# Fitting a nanobody to the helices of a MarR regulator

How does a binder grip a surface where oily side chains lie among acidic ones? It has to cover the hydrocarbon without stranding charged groups away from water. That is the problem posed by this mostly helical site on a MarR family transcriptional regulator from Aerococcus. Every structure and binding effect described here is predicted by computation, and none is measured.

Target: MTSSESGCENYNHALNIYQSLVRLYRRNLQDTSQALADLSCQINVPQFDLLSYICEHPETNQQEIAIQLCVTKGNVSQLLHKLEENGYIKKEVQGRSHRLFPTSKGKELYEEIAYDLSNFQRSFFNALDNEELATLDQLLAKVCQDHLNK

Starting nanobody: QVQLQESGGGLVQAGGSLRLSCTTSGLTSKLWTVSWFRQAPGEEREFVGAIHLGSGSTDYADSVKGRFTISRDNAKNTFYLQMNSLKTEDTAVYYCAALFGDGSRDAGVYRYWGQGTQVTVSS

The predicted pose of the binder on its target:
Amino acid sequence: MTSSESGCENYNHALNIYQSLVRLYRRNLQDTSQALADLSCQINVPQFDLLSYICEHPETNQQEIAIQLCVTKGNVSQLLHKLEENGYIKKEVQGRSHRLFPTSKGKELYEEIAYDLSNFQRSFFNALDNEELATLDQLLAKVCQDHLNK
Amino acid sequence: QVQLQESGGGLVQAGGSLRLSCTTSGLTSKLWTVSWFRQAPGEEREFVGAIHLGSGSTDYADSVKGRFTISRDNAKNTFYLQMNSLKTEDTAVYYCAALFGDGSRDAGVYRYWGQGTQVTVSS
């Protein structure tokens, strides 16, 4: 057994992981978009992701959202406008900035959709047992946090 | 909007057969699971069987395995529960239910239900 064979096998992990993440994201996005169409015709995936974040992190602001969701401030602003226009969120002035909160309507919509999507998301990863799933979650969170620190 | 409606219940003698139908709307994705449950008076809803729309994979409770079969009309949004070799203990209200994703034997996780159809098996 030559060392070159071992080296070739090891260097493929990062590329394989990247390709897997792209495929899984694209498949999950297609499935989630269809789920939202079946469950509610009023909200698309980017709007639901933003509403979900606000429901889970009340008093957040536009800058925190842009950082945490890896999207531009302009895109966040457009999505916030749509959510506010539809009555799902509200803004409260706090000094020179706005803090974001869900409305009762927004929270109800989030809770209706989140339950069904959480069951789907769990089933999406059925190839992994509970310990493997927890490990994957921790490893991905570690990489995500490293990029936010940069 | 997800909706389900059962039909085909009735009175049947033990050893006989009956086919229930579940007509659905709003299940356009292949990611849904359609499941059958039953409830005898004074009891909780009991899992009977399930079919995943995408894979066609089925699951059955031990008490009905080999006697009951779930199938789907490929041209329509209708699911069937074929019940053979019926026993008096099969007497119950039968419900169909839907879950986005893989199915569950726990009735408590399902949000979308039909109104039920009565099956009575006489000795």
């Amino acid at each position: 057994m030559t060392s070159s064979e071992s080296g070739c096998e090891n260097y493929n992990h990062a590329l394989n992981i990247y390709q897997s993440l792209v495929r899984l994201y694209r498949r999950n996005l297609q499935d989630t978009s269809q789920a939202l169409a079946d469950l509610s015709c009023q909200i698309n995936v980017p709007q639901f992701d933003l509403l979900s974040y606000i429901c889970e992190h009340p008093e957040t602001n536009q800058q925190e959202i842009a950082i945490q969701l890896c999207v531009t401030k302009g895109n966040v602003s457009q999505l916030l406008h749509k959510l506010e226009e539809n009555g799902y969120i509200k803004k409260e002035v706090q000094g020179r900035s706005h803090r974001l909160f869900p409305t009762s309507k927004g929270k109800e919509l989030y809770e209706e959709i989140a339950y069904d999507l959480s069951n789907f998301q769990r089933s999406f990863f059925n190839a992994l047992d509970n310990e493997e799933l927890a490990t994957l979650d921790q490893l991905l969170a570690k990489v995500c946090q490293d990029h936010l620190n940069k | 909007q997800v909706q389900l409606q059962e039909s085909g219940g009735g009175l049947v003698q033990a050893g006989g057969s009956l086919r229930l139908s579940c007509t659905t709307s709003g299940l356009t994705s292949k990611l849904w699971t359609v499941s059958w449950f039953r409830q005898a008076p004074g009891e909780e809803r009991e899992f009977v069987g399930a079919i995943h729309l995408g894979s066609g994979s089925t699951d059955y409770a031990d008490s009905v395995k080999g006697r009951f079969t779930i199938s789907r009309d490929n041209a329509k949004n209708t699911f069937y529960l074929q019940m053979n070799s019926l026993k008096t203990e099969d007497t119950a209200v039968y419900y169909c239910a839907a879950l986005f994703g893989d199915g569950s034997r726990d009735a408590g996780v399902y949000r979308y239900w039909g109104q039920g159809t009565q099956v009575t098996v006489s000795s």

Numbering runs sequentially along each chain, not by an antibody scheme. Changed residues belong to the binder, and the residues they contact belong to the target. Each candidate is compared with the parent, the best design so far.

## The patch around the target's Phe120

Q: Binder Leu31 rests against the target's Asp31 and Phe120. Binder Phe100 covers Ala35 and Phe120, and its backbone hydrogen-bonds to Asn119. What does Leu31→Tyr + Phe100→Asn do?

A: The pair is predicted to be damaging, and the model cannot place the binder reliably. Both changes bring polar groups to an oily patch, a plausible cost, though either could be responsible.

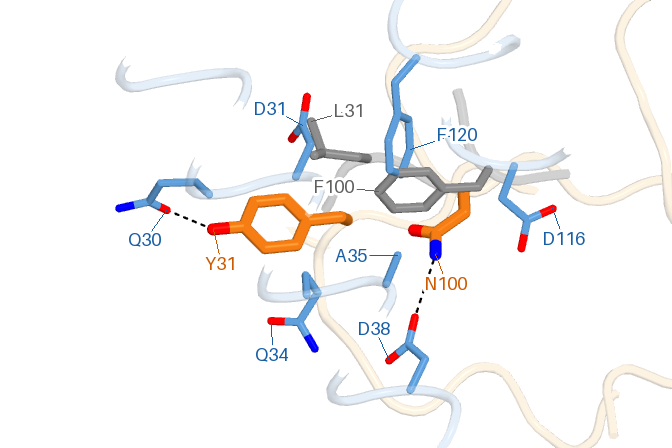
Phe100→Asn + Leu31→Tyr near the target's Asp31, Ala35 and Phe120, with old side chains gray, new ones orange and target residues blue. Dashes in these pictures mark polar contacts in a single prediction; only those that persist from model to model count as bonds in the text.

Q: What about Lys30→Arg + Phe100→Ile + Arg111→Lys? Binder Lys30 has no lasting contact, and Phe100 sits as before. Binder Arg111 lies against Glu112 and Tyr115, hydrogen-bonds to the Glu112 backbone and forms a salt bridge with Asp116.

A: This candidate is more likely to bind, by the model, and becomes the parent. Arg30 pairs with the target's Asp31, despite approaching the like-charged Arg27. Ile100 keeps the old contacts and adds Leu39 and Asp116, while Lys111 retains the hydrogen bond and salt bridge. Broader coverage and the new charge pair may both help.

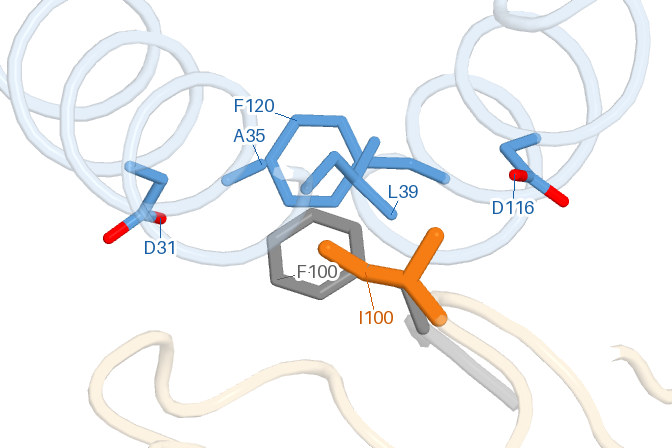
Phe100→Ile beside the target's Ala35, Leu39, Asp116 and Phe120.

## CDR1 and the middle of CDR3

Q: Binder Leu27 grazes Asp38, Ser29 touches Gln34 and bonds to Asp38 through its backbone, and Leu31 meets Phe120 and Phe124. How does Leu27→Pro + Ser29→Arg + Leu31→Asp fare?

A: It is predicted to be severely damaging, with no dependable binding geometry. Aspartate would put a charge against aromatic rings near the target's own Asp31, and proline may distort the loop.

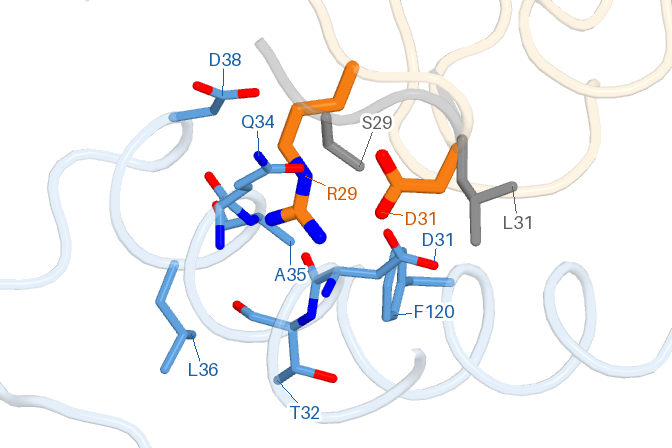
Ser29→Arg + Leu31→Asp, overlaid on the parent's pose, near the target's Asp31, Gln34, Asp38 and Phe120.

Q: Binder Gly26 skims Asp38, and Ser29 holds Gln34 and Asp38. Binder Asp102 hydrogen-bonds to Ser123 and Asn126, and through its backbone to Asn119. Does Gly26→Ser + Ser29→Asp + Asp102→Met help or hurt?

A: The model finds it advantageous, and all three changes carry forward. Ser26 and Met102 only brush the target, and Asp29 has no stable partner. Binder Leu31 gains Gln34 and Ala35, but Ile100 loses Ala35 and its bond to Asn119. These mixed shifts do not clearly explain the gain.

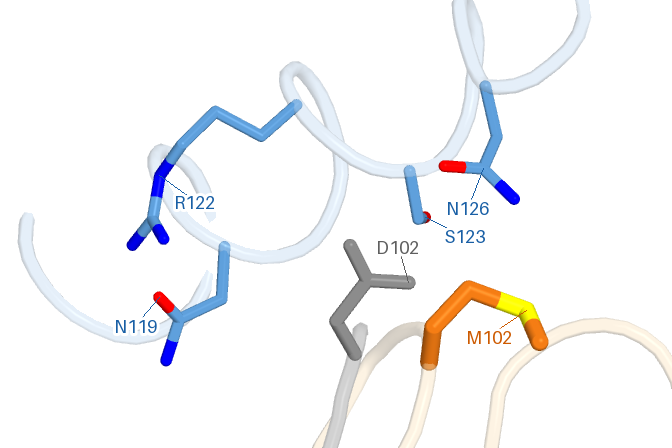
Asp102→Met near the target's Asn119, Ser123 and Asn126.

Q: Binder Gly101 makes only faint contact with Asn119 and Ser123. What follows from Gly101→Val alone?

A: Binding becomes far less likely, by the model, which settles on no trustworthy arrangement. The loop probably needs glycine's backbone freedom, or has no room for a branched side chain so near the helix.

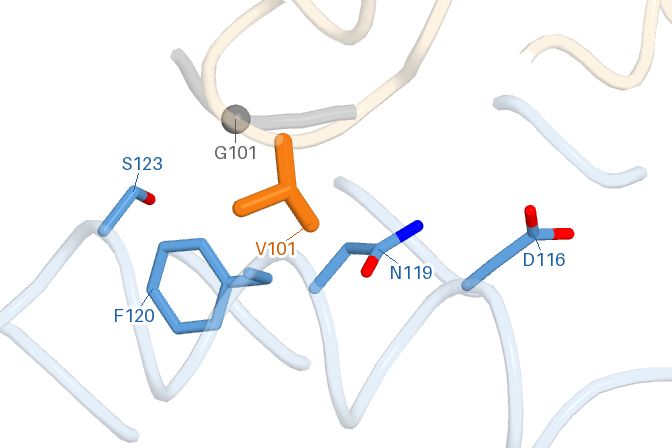
Gly101→Val, overlaid on the parent's pose, beside the target's Asn119, Phe120 and Ser123.

Q: Binder Ile100 lies against Leu39, Asp116 and Phe120, with Gly101 just reaching Asn119 and Ser123. How does this acidic site receive Ile100→Arg + Gly101→Lys?

A: Heavy damage is predicted, and the complex cannot be modelled with confidence. Nearby acids may not compensate for putting a charge on the oily patch, and losing the glycine could be enough by itself.

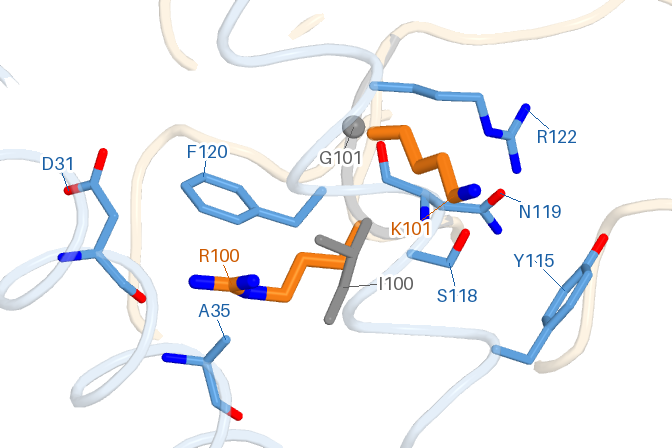
Ile100→Arg + Gly101→Lys, overlaid on the parent's pose, near the target's Ala35, Asn119 and Phe120.

Q: Binder Ser26 has just a glancing contact with Asp38. What does the reversal Ser26→Gly do?

A: It is predicted to be advantageous, giving a new parent. Gly26 stays peripheral, but binder Ile100 regains Ala35 while losing Leu39, and the backbones of Ile100 and Met102 bond to Asn119. The effect seems indirect, perhaps through loop flexibility.

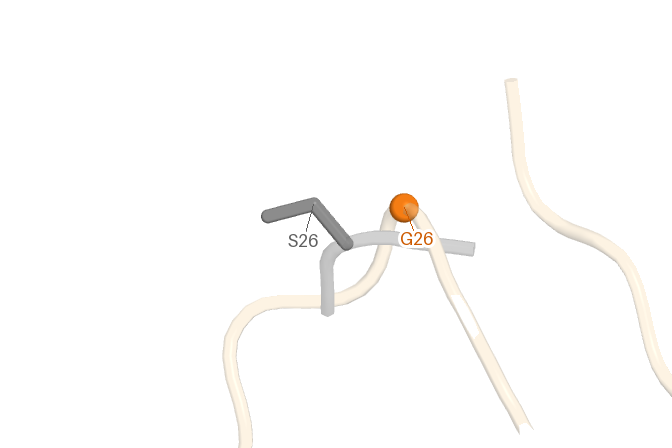
Ser26→Gly, with no target residue close enough to be drawn.

## The end of CDR3 and the target's Asp116

Q: Binder Val109 leans on Tyr115, and binder Tyr112 on Leu39. Binder Lys111 bonds to Asp116 and the target's Glu112 backbone. What comes of Val109→Ile + Lys111→Asp + Tyr112→Trp?

A: The candidate is much less likely to bind, by the model, and its placement is uncertain. Aspartate would turn the salt bridge into repulsion, although the larger neighbours may also fit poorly.

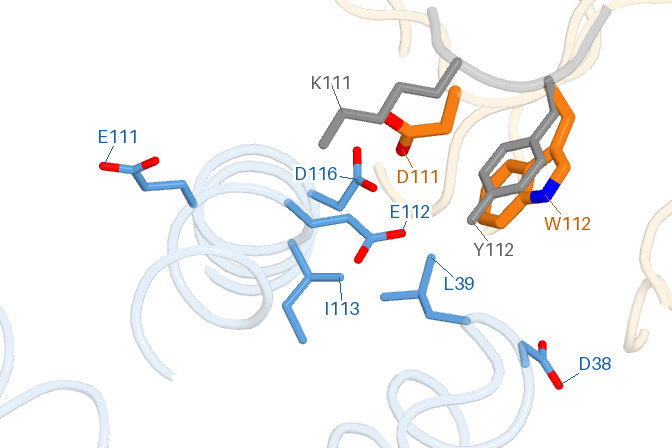
Lys111→Asp + Tyr112→Trp, overlaid on the parent's pose, near the target's Leu39, Glu112 and Asp116.

Q: Binder Leu99 lightly brushes Tyr115, Asp116 and Asn119, while Val109 and Lys111 sit as just described. How does Leu99→Val + Val109→Ile + Lys111→Arg compare?

A: These chemically modest changes are predicted to be strongly damaging. Arg111 keeps the hydrogen bond and salt bridge, but Ile109 scarcely reaches Tyr115, and Val99 only grazes Asn119. Looser packing may contribute, yet the contacts hardly account for so large a loss.

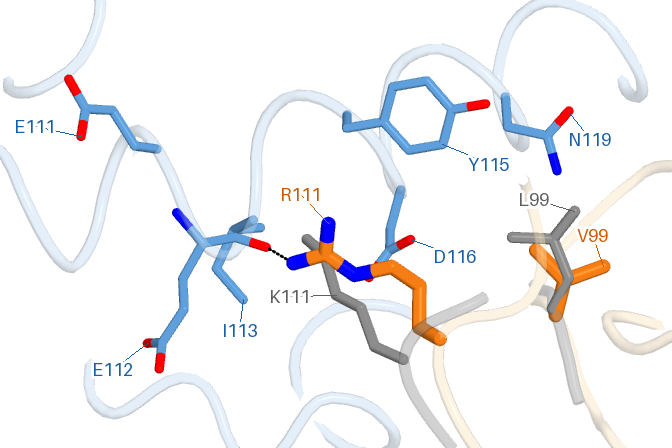
Lys111→Arg + Leu99→Val near the target's Glu112, Tyr115, Asp116 and Asn119.

## Both loops across the two helices

Q: Binder Arg30 pairs with Asp31, and Lys111 with Asp116. Binder Ile100 touches Ala35, Asp116 and Phe120 and bonds to Asn119. What if Arg30→Lys + Ile100→Phe + Lys111→Arg restores their starting residues?

A: The predicted damage is large, and no convincing complex emerges. Both positive charges remain, so side-chain shape or reach probably matters, but no single reversal can be blamed from this candidate.

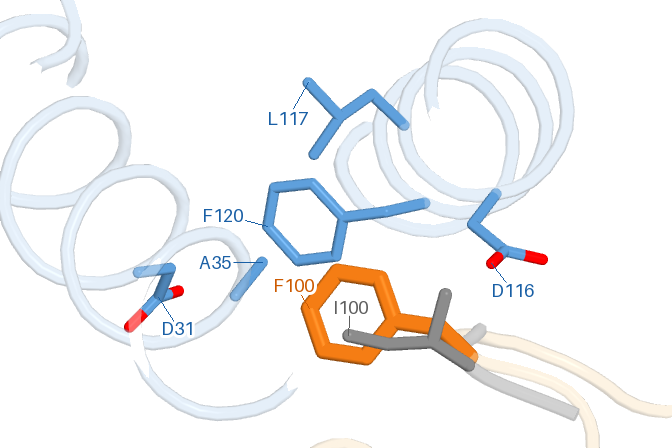
Ile100→Phe near the target's Ala35, Asp116 and Phe120.

Q: Binder Asp29 has no regular partner. Binder Met102 rests on Ser123, and its backbone bonds to Asn119. What is the effect of Asp29→Val + Met102→Gly?

A: Binding is more likely, by the model, so this becomes the parent. Val29 also lacks a steady contact, and Gly102 keeps the backbone bond. Binder Leu99 now settles against Asn119, and Ile100 recovers Leu39. Shedding a negative charge near an acidic surface may help, as may a suppler CDR3.

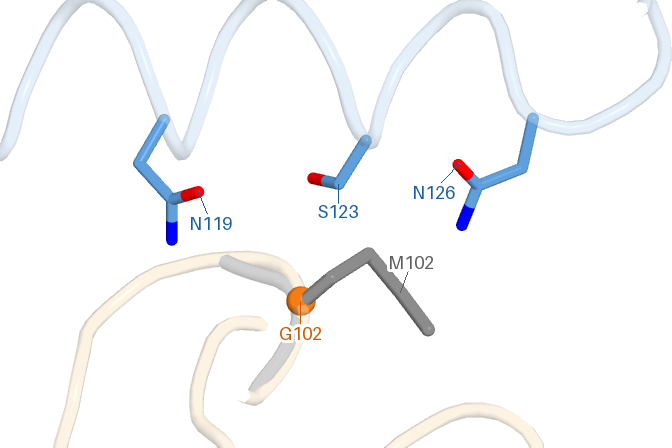
Met102→Gly beside the target's Asn119, Ser123 and Asn126.

Q: Binder Trp32 lies over Asp38 and Leu39 and hydrogen-bonds to Asp38. Binder Ile100 spans Ala35, Leu39, Asp116 and Phe120, while Gly101 skirts Asn119, Phe120 and Ser123. How does Trp32→Phe + Ile100→Val + Gly101→Thr turn out?

A: The model judges it very damaging and offers no reliable placement. Phenylalanine lacks tryptophan's hydrogen-bond donor, valine covers less surface, and threonine replaces the flexible glycine. Any of these could matter.

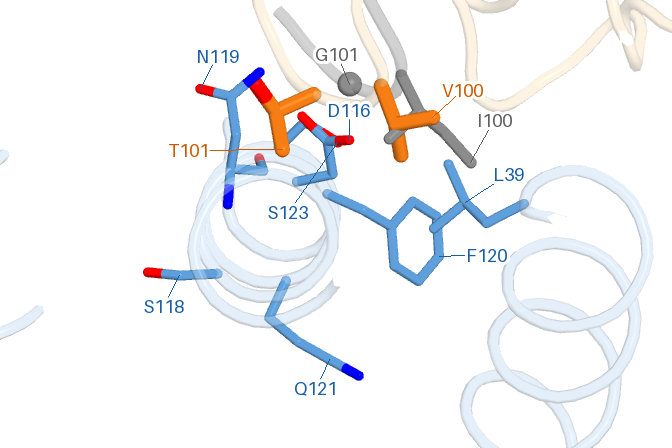
Ile100→Val + Gly101→Thr, overlaid on the parent's pose, near the target's Leu39, Asn119, Phe120 and Ser123.

Q: Binder Thr28 hydrogen-bonds to Gln34 and Asp38, Leu31 touches Asp31, Gln34, Ala35 and Phe120, and Ile100 spans the same patch as before. What about Thr28→Asn + Leu31→Ile + Ile100→Arg?

A: This candidate is predicted to be far less likely to bind, and its position is unresolved. Arginine on the oily patch is again a suspect, though the CDR1 changes could also disturb the fit.

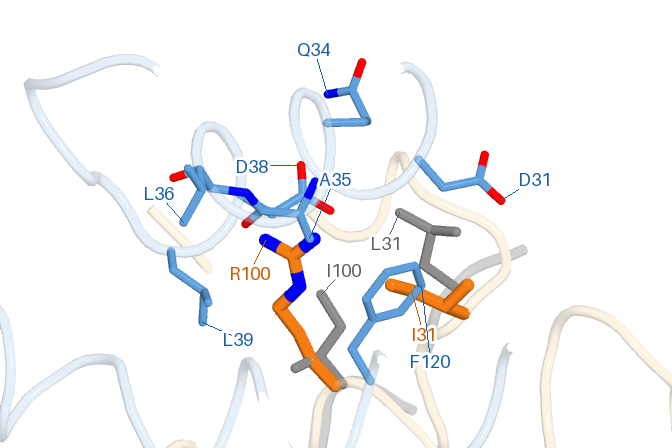
Ile100→Arg + Leu31→Ile, overlaid on the parent's pose, near the target's Gln34, Ala35, Leu39 and Phe120.

Q: From the same contacts, with Gln34 and Asp38 at binder position 28 and Phe120 shared by 31 and 100, what does Thr28→Arg + Leu31→Phe + Ile100→Leu do?

A: It too is predicted to be highly damaging. Arg28 forms a salt bridge with Asp38, and Leu100 preserves isoleucine's contacts. However, positions 28 and 31 both lose Gln34, Phe31 loses Ala35, and binder Val109 and Tyr112 slip off Tyr115 and Leu39. The new charge pair apparently cannot offset the altered fit.

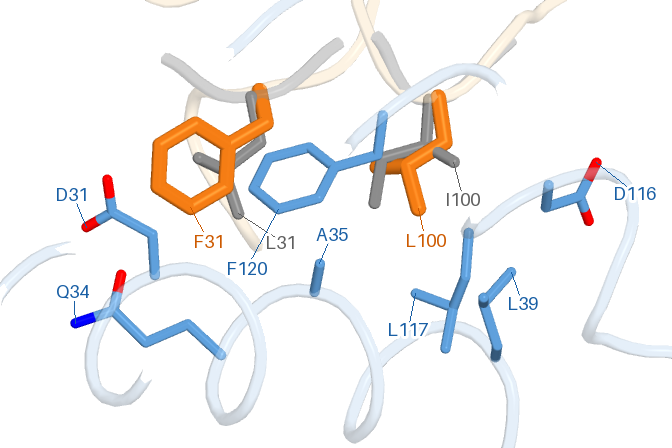
Ile100→Leu + Leu31→Phe near the target's Asp31, Ala35, Leu39 and Phe120.

Q: Binder Ile100 contacts Ala35, Leu39, Asp116 and Phe120, with its backbone bonded to Asn119. What does Ile100→Phe do on its own?

A: The model predicts a steep fall in the likelihood of binding and cannot seat the nanobody confidently. Phenylalanine does dock in the starting design, so the ring probably suits this parent's loop arrangement less well than compact isoleucine.

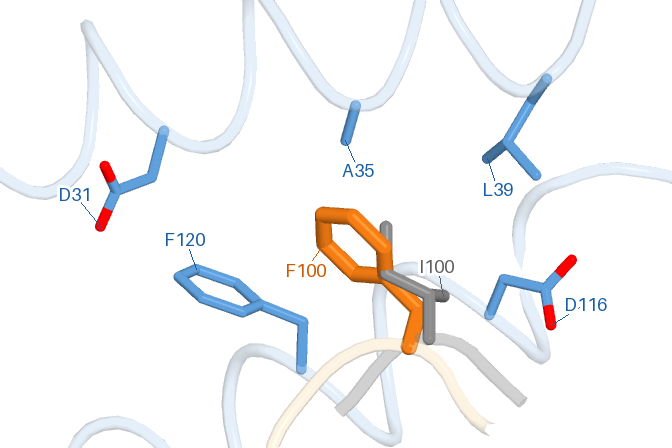
Ile100→Phe among the target's Ala35, Leu39, Asp116 and Phe120.

## The whole interface

The best design is the parent produced by Asp29→Val + Met102→Gly. Relative to the start, it carries Ser29→Val + Lys30→Arg + Phe100→Ile + Asp102→Gly + Arg111→Lys. It is far more likely to bind, by the model, although its predicted interface is only moderately confident.

Final nanobody: QVQLQESGGGLVQAGGSLRLSCTTSGLTVRLWTVSWFRQAPGEEREFVGAIHLGSGSTDYADSVKGRFTISRDNAKNTFYLQMNSLKTEDTAVYYCAALIGGGSRDAGVYKYWGQGTQVTVSS

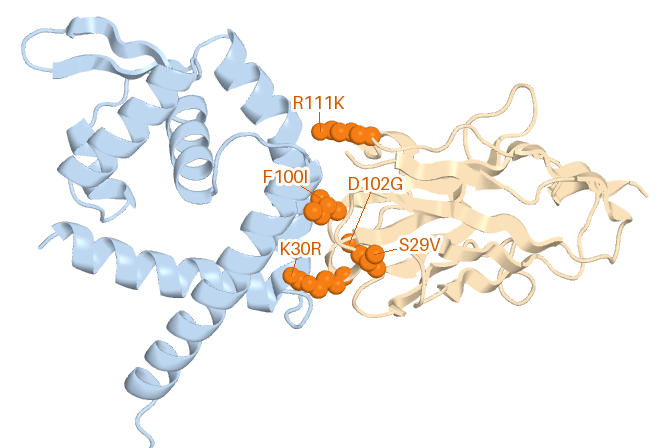
The whole final complex, with the target pale blue, the binder pale orange and side chains that differ from the start as orange spheres.

The predictions favor a closely fitted hydrophobic centre: binder Leu31 and Ile100 over the target's Ala35 and Phe120, with Trp32 and Tyr112 against Leu39. Around it, binder Thr28 and Trp32 hydrogen-bond to Asp38, while Arg30 and Lys111 supply positive partners for Asp31 and Asp116. Binder Leu99 and Val109 add hydrophobic side chains against Asn119 and Tyr115, and the backbone at 100 and 102 bonds to Asn119.

Single changes support glycine at binder positions 26 and 101 and isoleucine over phenylalanine at 100. The other preferences rest on contacts and grouped changes, so they are less certain. The predictions argue against polar or charged side chains at 31 and 100, an acid at 111 and added bulk at 101, and against assuming that a similar side chain will fit equally well.